The target is bacterial large ribosomal subunit protein uL29: MTMDAKELRALSPEELREKHRQSKEELFNLRFQSAVGQLTNTSRIREVKRTIARILTVLRDKETGEVAAGVRR

The starting antibody Fv, numbered sequentially along each chain: VH: EVQLVESGGGLVQPKGSLKLSCATSGFTFSNYEMHWVRQAPGKDLEWVARITSKAENYATYYAASVKDRITISRDDSQSMLYLEMNSLRSEDTAMYYCVRDVLLPGLYILDFWGQGTTLTVSS VL: EIQMTQTTSSLSASLGDRVTISCRASQDIFDYLNWYQQQPDGAVKLLIYYDSILDSGVPSRFSGSGSGTDYSLTITNLEQEDIATYFCQQGLSGLVTFGGGTKLEIK

In silico complex, binder last:
């Protein structure tokens, strides 16, 4: 289960950067598990990629000064 | 508005040296990782080097093809990026682009490009 | 290092067409794949980052898709302004690499 965009937009840029770092690290670990035949949850790679895409979208919005409704508080 | 303006290109002799400059404006330069990318005439884009932000301690990384001959550097007080090239070869003839990475470290998303400056190494 | 391959170096199409440009990585890059448009005058801009996210101001007729080692850029309803060279680039490794480019021409 991935965080939705509303939950992500409530995070600070620093928290989002840490979430991205953790997600990228998880992708590397999942790649290793898949390569050695140890990956049991095959949908997890797609879930993590989707989470990363949402994080990047939110961070880019905050960087440009554009803030979706409900994030600006 | 983000602007990246390269300068310092020109005609140089083989084994010569040259220092390219990139004047930046419109963003807080010290927060951003910066790159140099080149393109030989009629050829592909080739990544050359990157230098990390102040927060990441200005670490430098180079393409294998240019390592030991090229130095990337920055001056955050003047918002300037530099590329110093030594022992120039004919294959270094290219358009050189100053390029900004997005604000997040580790993404390598090259979101703004300068117009480029041309380096020609004579035969 | 991660090698990026665009096997089609040149592609001809008519205005209004749908075109697809392919890019292959030498290893799984986990959607860390960006697309750039280079105009004939040499100006370069980011189109798409992280496989499928359009950068601000990029028309919706551009789209990206793919996974693993195989990625593509699709342009629908081709317009004159789309005549350019398109480069893919992997952003997984900090030793950045580009594909060889695909030049799009009008026939």

All structures and outcomes here are computed, so each verdict reflects a predicted interface and not a laboratory measurement.

The first variant is VL Asp55His/Leu92Arg. Asp55 forms a salt bridge with target Arg60, while Leu92 rests on target Phe28 and hydrogen-bonds to Lys24 through its backbone. The variant comes out far behind the starting design in the prediction, with no reliable pose. Losing the salt bridge and bringing a positive charge near target Lys24 and Arg31 could both contribute.

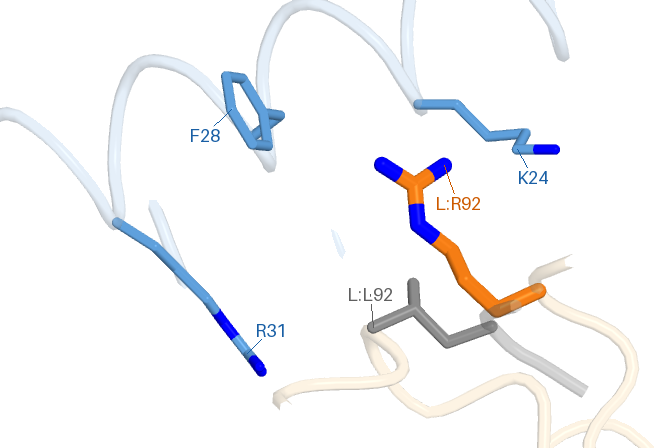
VL Leu92Arg beside target Lys24, Phe28 and Arg31, with the old side chain gray, the new one orange and the target residues blue. The close-ups each come from a single predicted structure, whose polar contacts are dashed; the discussion ignores those that don't recur across predictions.

The starting sequence remains the working design for VH Arg100Asn/VL Tyr49Leu. Arg100, in CDR-H3, pairs with target Glu63 but also sits near the like charge of Arg60, against which framework Tyr49 packs. The prediction puts this pair far behind and cannot place it with confidence. Removing a salt bridge and an aromatic face for Arg60 may outweigh any relief from repulsion.

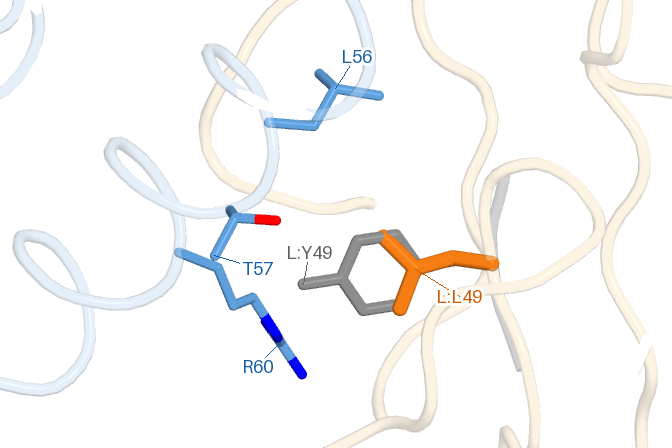
VL Tyr49Leu in superposed models, with target Leu56, Thr57 and Arg60.

In VH Leu104Val/VL Tyr50Val/Gly91Trp, Leu104 starts out against target Arg17 and Leu59, Tyr50 covers Ile52, Ala53 and Leu56, and Gly91 grazes Lys24. The variant falls far behind, and its placement is uncertain. Two shorter side chains probably leave hydrophobic helix surface uncovered, and tryptophan may not fit where glycine was.

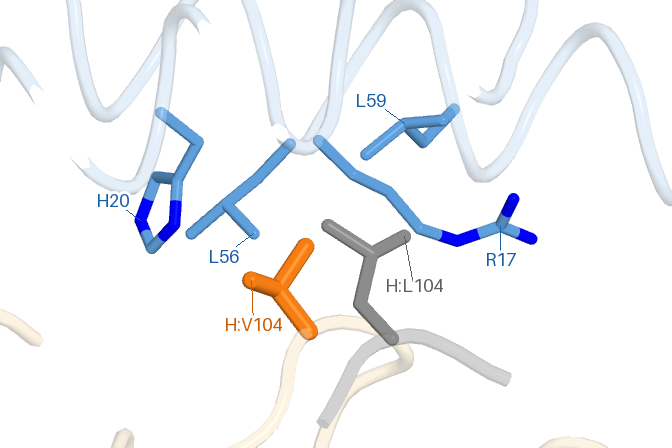
VH Leu104Val with target Arg17, His20, Leu56 and Leu59.

VH Asp101Ala/VL Phe30Ala changes a CDR-H3 residue with no lasting target contact and a CDR-L1 ring that lies against target Leu27, Arg31 and Lys49. It comes out ahead in the prediction and becomes the working design. Ala101 still makes no steady contact, and Ala30 forms a backbone hydrogen bond to target Lys24.

The pose also shifts. VH Leu104 gains packing on target Leu56 and Arg60, and VH Pro105 on Arg17. VH Tyr32 and Leu103 lose their hydrogen bonds to target Glu63, and VH Arg100 moves away from Arg60. Better seating of CDR-H3 may explain the gain, but neither substitution can be credited alone.

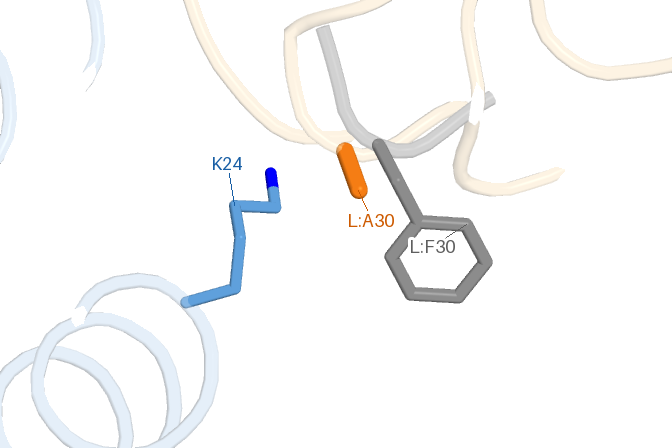
VL Phe30Ala in superposed models, with target Lys24.

Next comes VH Tyr32Phe/VL Ala30Phe/Val96Ile. VH Tyr32 now only brushes target Glu63 and Thr64, Ala30 has its backbone bond to Lys24, and Val96 has no steady contact. This variant also finishes ahead, and all three substitutions carry forward. VH Phe32 packs on target Thr64, the restored VL Phe30 meets Phe28, and Ile96 stays out of contact. VL Tyr50 gains packing on target Ala53 and loses a hydrogen bond to Lys24. Added nonpolar contact is a plausible reason, and the return of Phe30 shows that alanine is not required there.

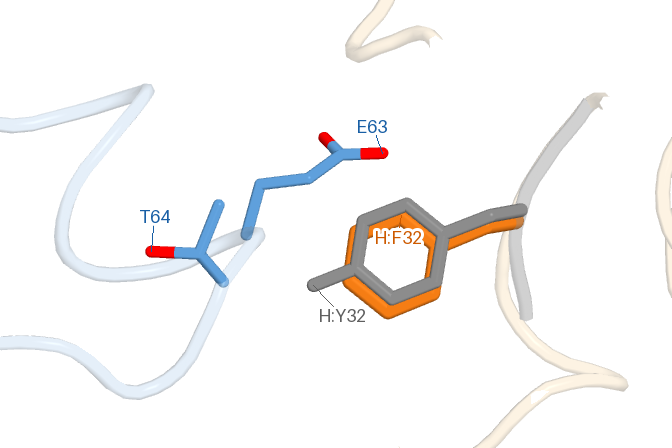
VH Tyr32Phe with target Glu63 and Thr64.

VH Leu104Trp/Pro105Leu/VL Tyr49Ser alters three packing residues. Leu104 lies on target Leu56, Leu59 and Arg60, Pro105 on Arg17, His20 and Leu59, and Tyr49 on Arg60. The result is far behind the working design, without a dependable pose. Tryptophan may crowd the site, leucine gives up proline's backbone constraint, and serine is likely too small to support Arg60.

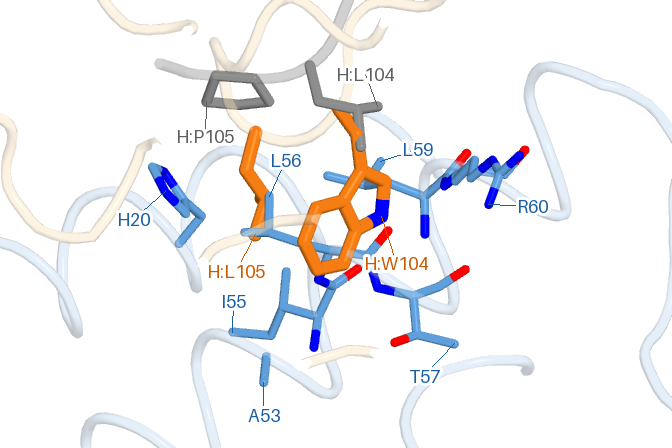
VH Leu104Trp/Pro105Leu in superposed models, with target residues including His20, Leu56, Leu59 and Arg60.

VL Tyr50Phe removes just the hydroxyl from the CDR-L2 ring that covers target Ile52, Ala53 and Leu56. In the prediction it comes out far behind. Phenylalanine packs on the same three residues, so the contacts do not explain the drop.

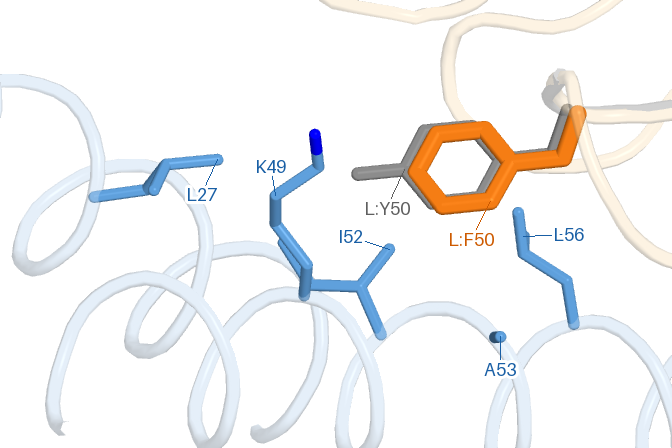
VL Tyr50Phe with target Leu27, Lys49, Ile52, Ala53 and Leu56.

VL Tyr32Phe makes the same change in CDR-L1, where tyrosine hydrogen-bonds to target His20 and packs on His20 and Lys24. This variant trails by a wide margin, and no convincing pose emerges. Since only the hydroxyl is removed, its bond to His20 is probably an important anchor.

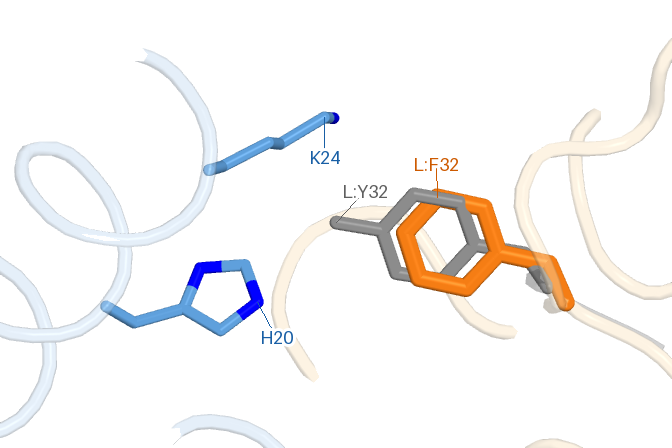
VL Tyr32Phe with target His20 and Lys24.

VH Leu107Tyr/VL Tyr50Val enlarges a residue that only skims target Leu56 and shrinks the one covering Ile52, Ala53 and Leu56. It lands far behind, with its position on the target unresolved. The added CDR-H3 ring does not rescue valine at VL 50 and may itself be too bulky.

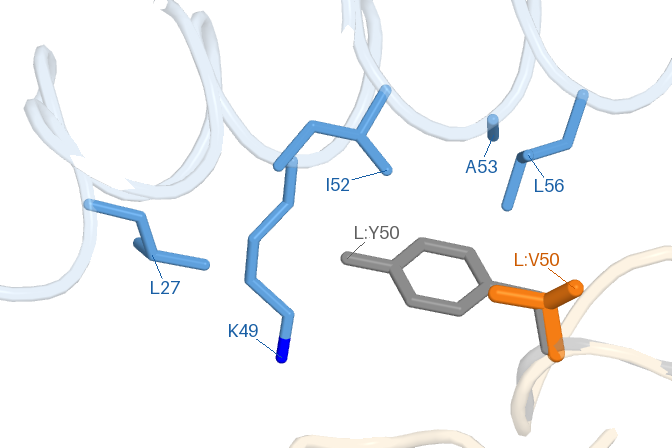
VL Tyr50Val with target Leu27, Lys49, Ile52, Ala53 and Leu56.

VH Val102Thr/Pro105Asn puts polar side chains in CDR-H3, where Val102 packs on target Glu63 and Pro105 on Arg17, His20 and Leu59. The prediction places it far behind. Thr102 makes only glancing contact with target Thr64. Asn105 packs on and hydrogen-bonds to His20 but no longer reaches Arg17 or Leu59. VL Tyr32 gives up its bond to target His20 and its packing on Lys24, hydrogen-bonding to Lys24 instead. The new bonds seem a poor exchange for the original packing and tyrosine anchor.

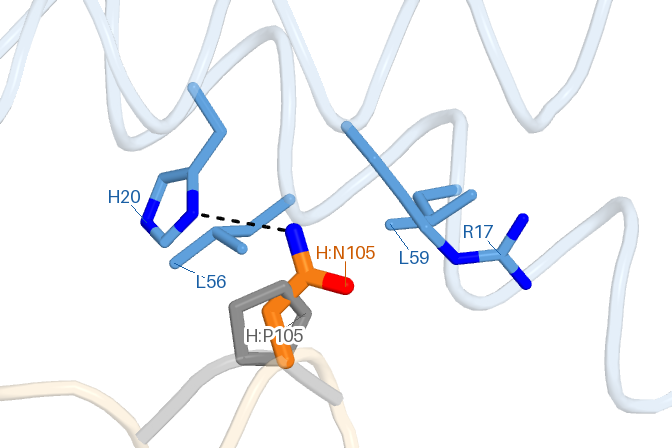
VH Pro105Asn with target Arg17, His20, Leu56 and Leu59.

VL Asp31Gln neutralizes a CDR-L1 residue that forms salt bridges with target Arg31 and Lys49 and also packs on Lys49. It comes out far behind. Glutamine scarcely reaches either residue, and the backbone bond from VL Gly66 to target Lys49 disappears too. This basic patch appears to need a negative charge, which an amide cannot supply.

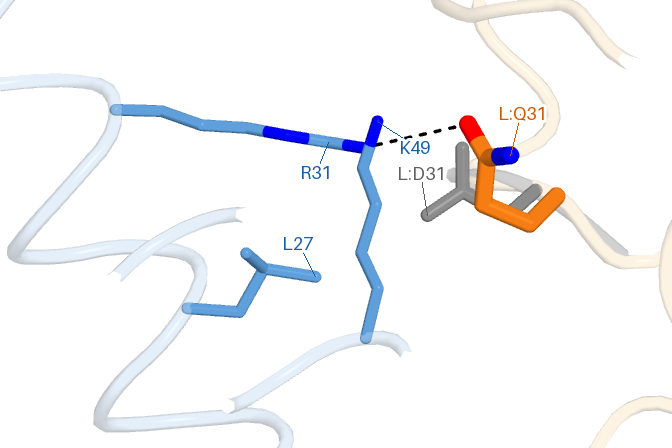
VL Asp31Gln with target Leu27, Arg31 and Lys49.

In VH Leu103Asn/Pro105Val/VL Asp55Ser, the outgoing Leu103 lightly touches target Arg17 and Glu63, Pro105 sits on Arg17, His20 and Leu59, and Asp55 pairs with Arg60. The variant ends up far behind in the prediction. Asn103 only grazes Glu63, Val105 keeps Arg17 and His20 but misses Leu59, and Ser55 hardly meets Arg60.

VH Arg100 again lies near target Arg60. VL Tyr32 loses its bond to target His20 and VL Tyr50 its packing on Ala53, although VL Ile53 gains Leu56. The lost salt bridge and renewed repulsion are plausible causes, but the changes cannot be separated.

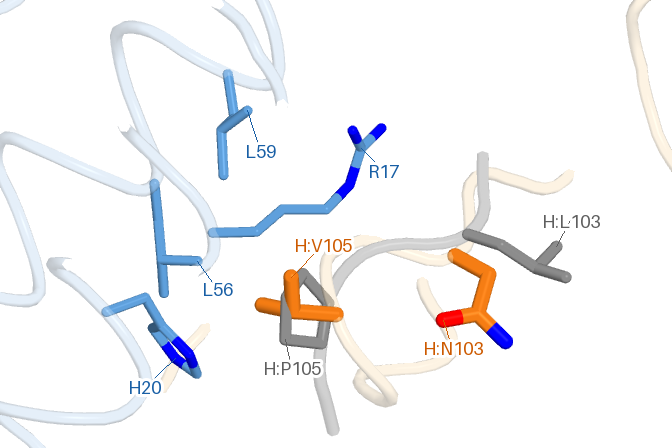
VH Leu103Asn/Pro105Val with target Arg17, His20, Leu56 and Leu59.

VL Ser52Ile replaces a CDR-L2 serine that has no steady contact with the target. It comes out ahead and becomes the working design. Isoleucine packs on target Lys49, Arg50 and Ala53. Lysine and arginine have nonpolar stems beneath their charged tips, and covering these along with the alanine probably extends the interface.

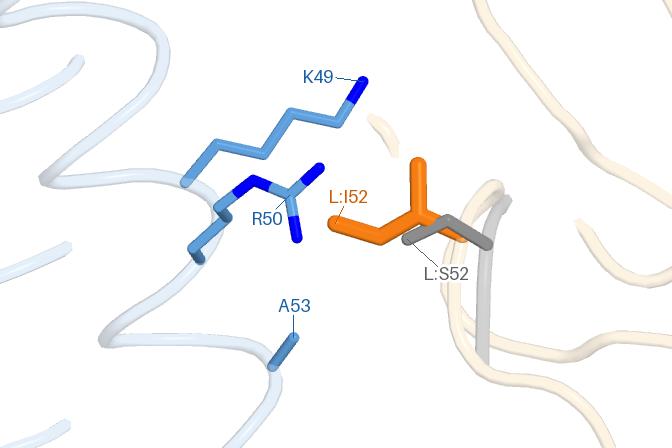
VL Ser52Ile with target Lys49, Arg50 and Ala53.

VH Leu104Ile/Pro105Lys/VL Tyr32Gly changes the leucine on target Leu56, Leu59 and Arg60, the proline on Arg17, His20 and Leu59, and the tyrosine that holds His20 and Lys24. It drops far behind, and the model finds no trustworthy arrangement. Glycine removes the His20 anchor, and lysine may be repelled by target Arg17. The effect of isoleucine alone remains unknown.

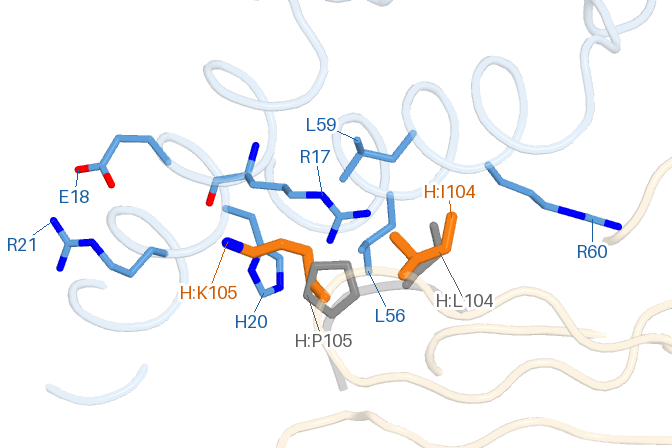
VH Leu104Ile/Pro105Lys in superposed models, with target residues including Arg17, His20, Leu56, Leu59 and Arg60.

VH Leu104Arg/VL Tyr49Arg replaces two residues that pack on target Arg60, with Leu104 also covering Leu56 and Leu59. The prediction leaves it far behind and without a settled pose. Two positive charges beside Arg60, one of them over a hydrophobic patch, are likely a poor match.

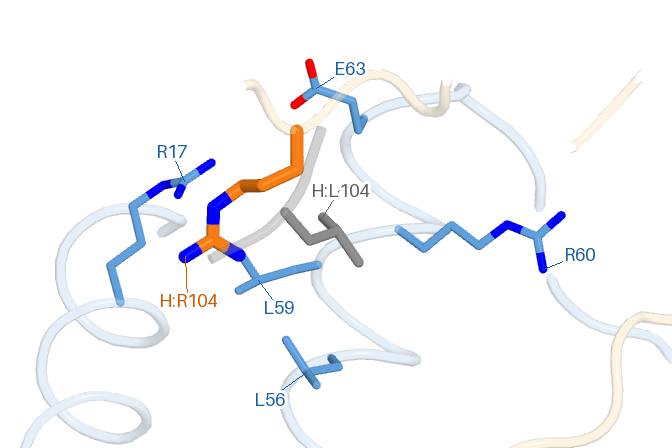
VH Leu104Arg in superposed models, with target Arg17, Leu56, Leu59, Arg60 and Glu63.

The best design overall carries VH Tyr32Phe/Asp101Ala and VL Ser52Ile/Val96Ile, with VL Phe30 restored. It comes out far ahead of the start in the prediction and has a confidently modelled interface.

Its sequence: VH: EVQLVESGGGLVQPKGSLKLSCATSGFTFSNFEMHWVRQAPGKDLEWVARITSKAENYATYYAASVKDRITISRDDSQSMLYLEMNSLRSEDTAMYYCVRAVLLPGLYILDFWGQGTTLTVSS VL: EIQMTQTTSSLSASLGDRVTISCRASQDIFDYLNWYQQQPDGAVKLLIYYDIILDSGVPSRFSGSGSGTDYSLTITNLEQEDIATYFCQQGLSGLITFGGGTKLEIK

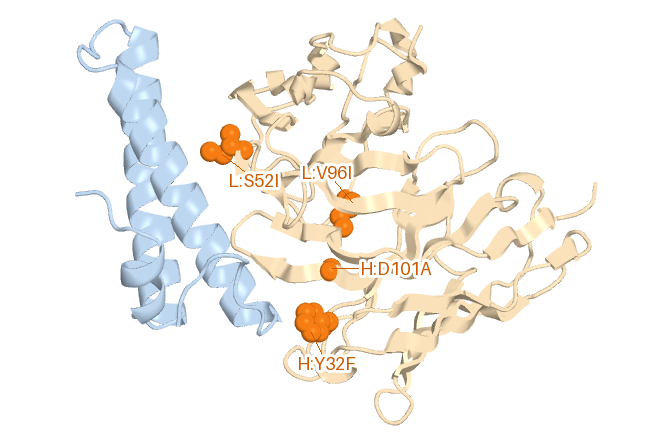
The final complex, with the target pale blue, the binder pale orange and side chains that differ from the start as orange spheres.

On this helical target, the predictions favor nonpolar packing flanked by acidic residues. VH Leu104 and Pro105 cover target Leu56, Leu59 and the neighboring Arg17, His20 and Arg60. VL Tyr50, Ile52 and Ile53 cover the stretch from target Lys49 to Leu56, and VH Phe32 and Val102 meet Thr64. VL Asp31 and Asp51 pair with target Lys49, with Asp31 also reaching Arg31. VH Asp111 and VL Asp55 pair with target Arg60, which rests against VL Tyr49.

Single substitutions give the clearest guidance: the predictions favor tyrosine at VL 32 for the bond to target His20, tyrosine over phenylalanine at VL 50, aspartate at VL 31 and a hydrophobic side chain at VL 52. They also weigh against replacing VH Leu104, VH Pro105, VL Tyr49 or VL Asp55, and against adding positive charge near the target's basic residues, though that evidence comes only from combined substitutions.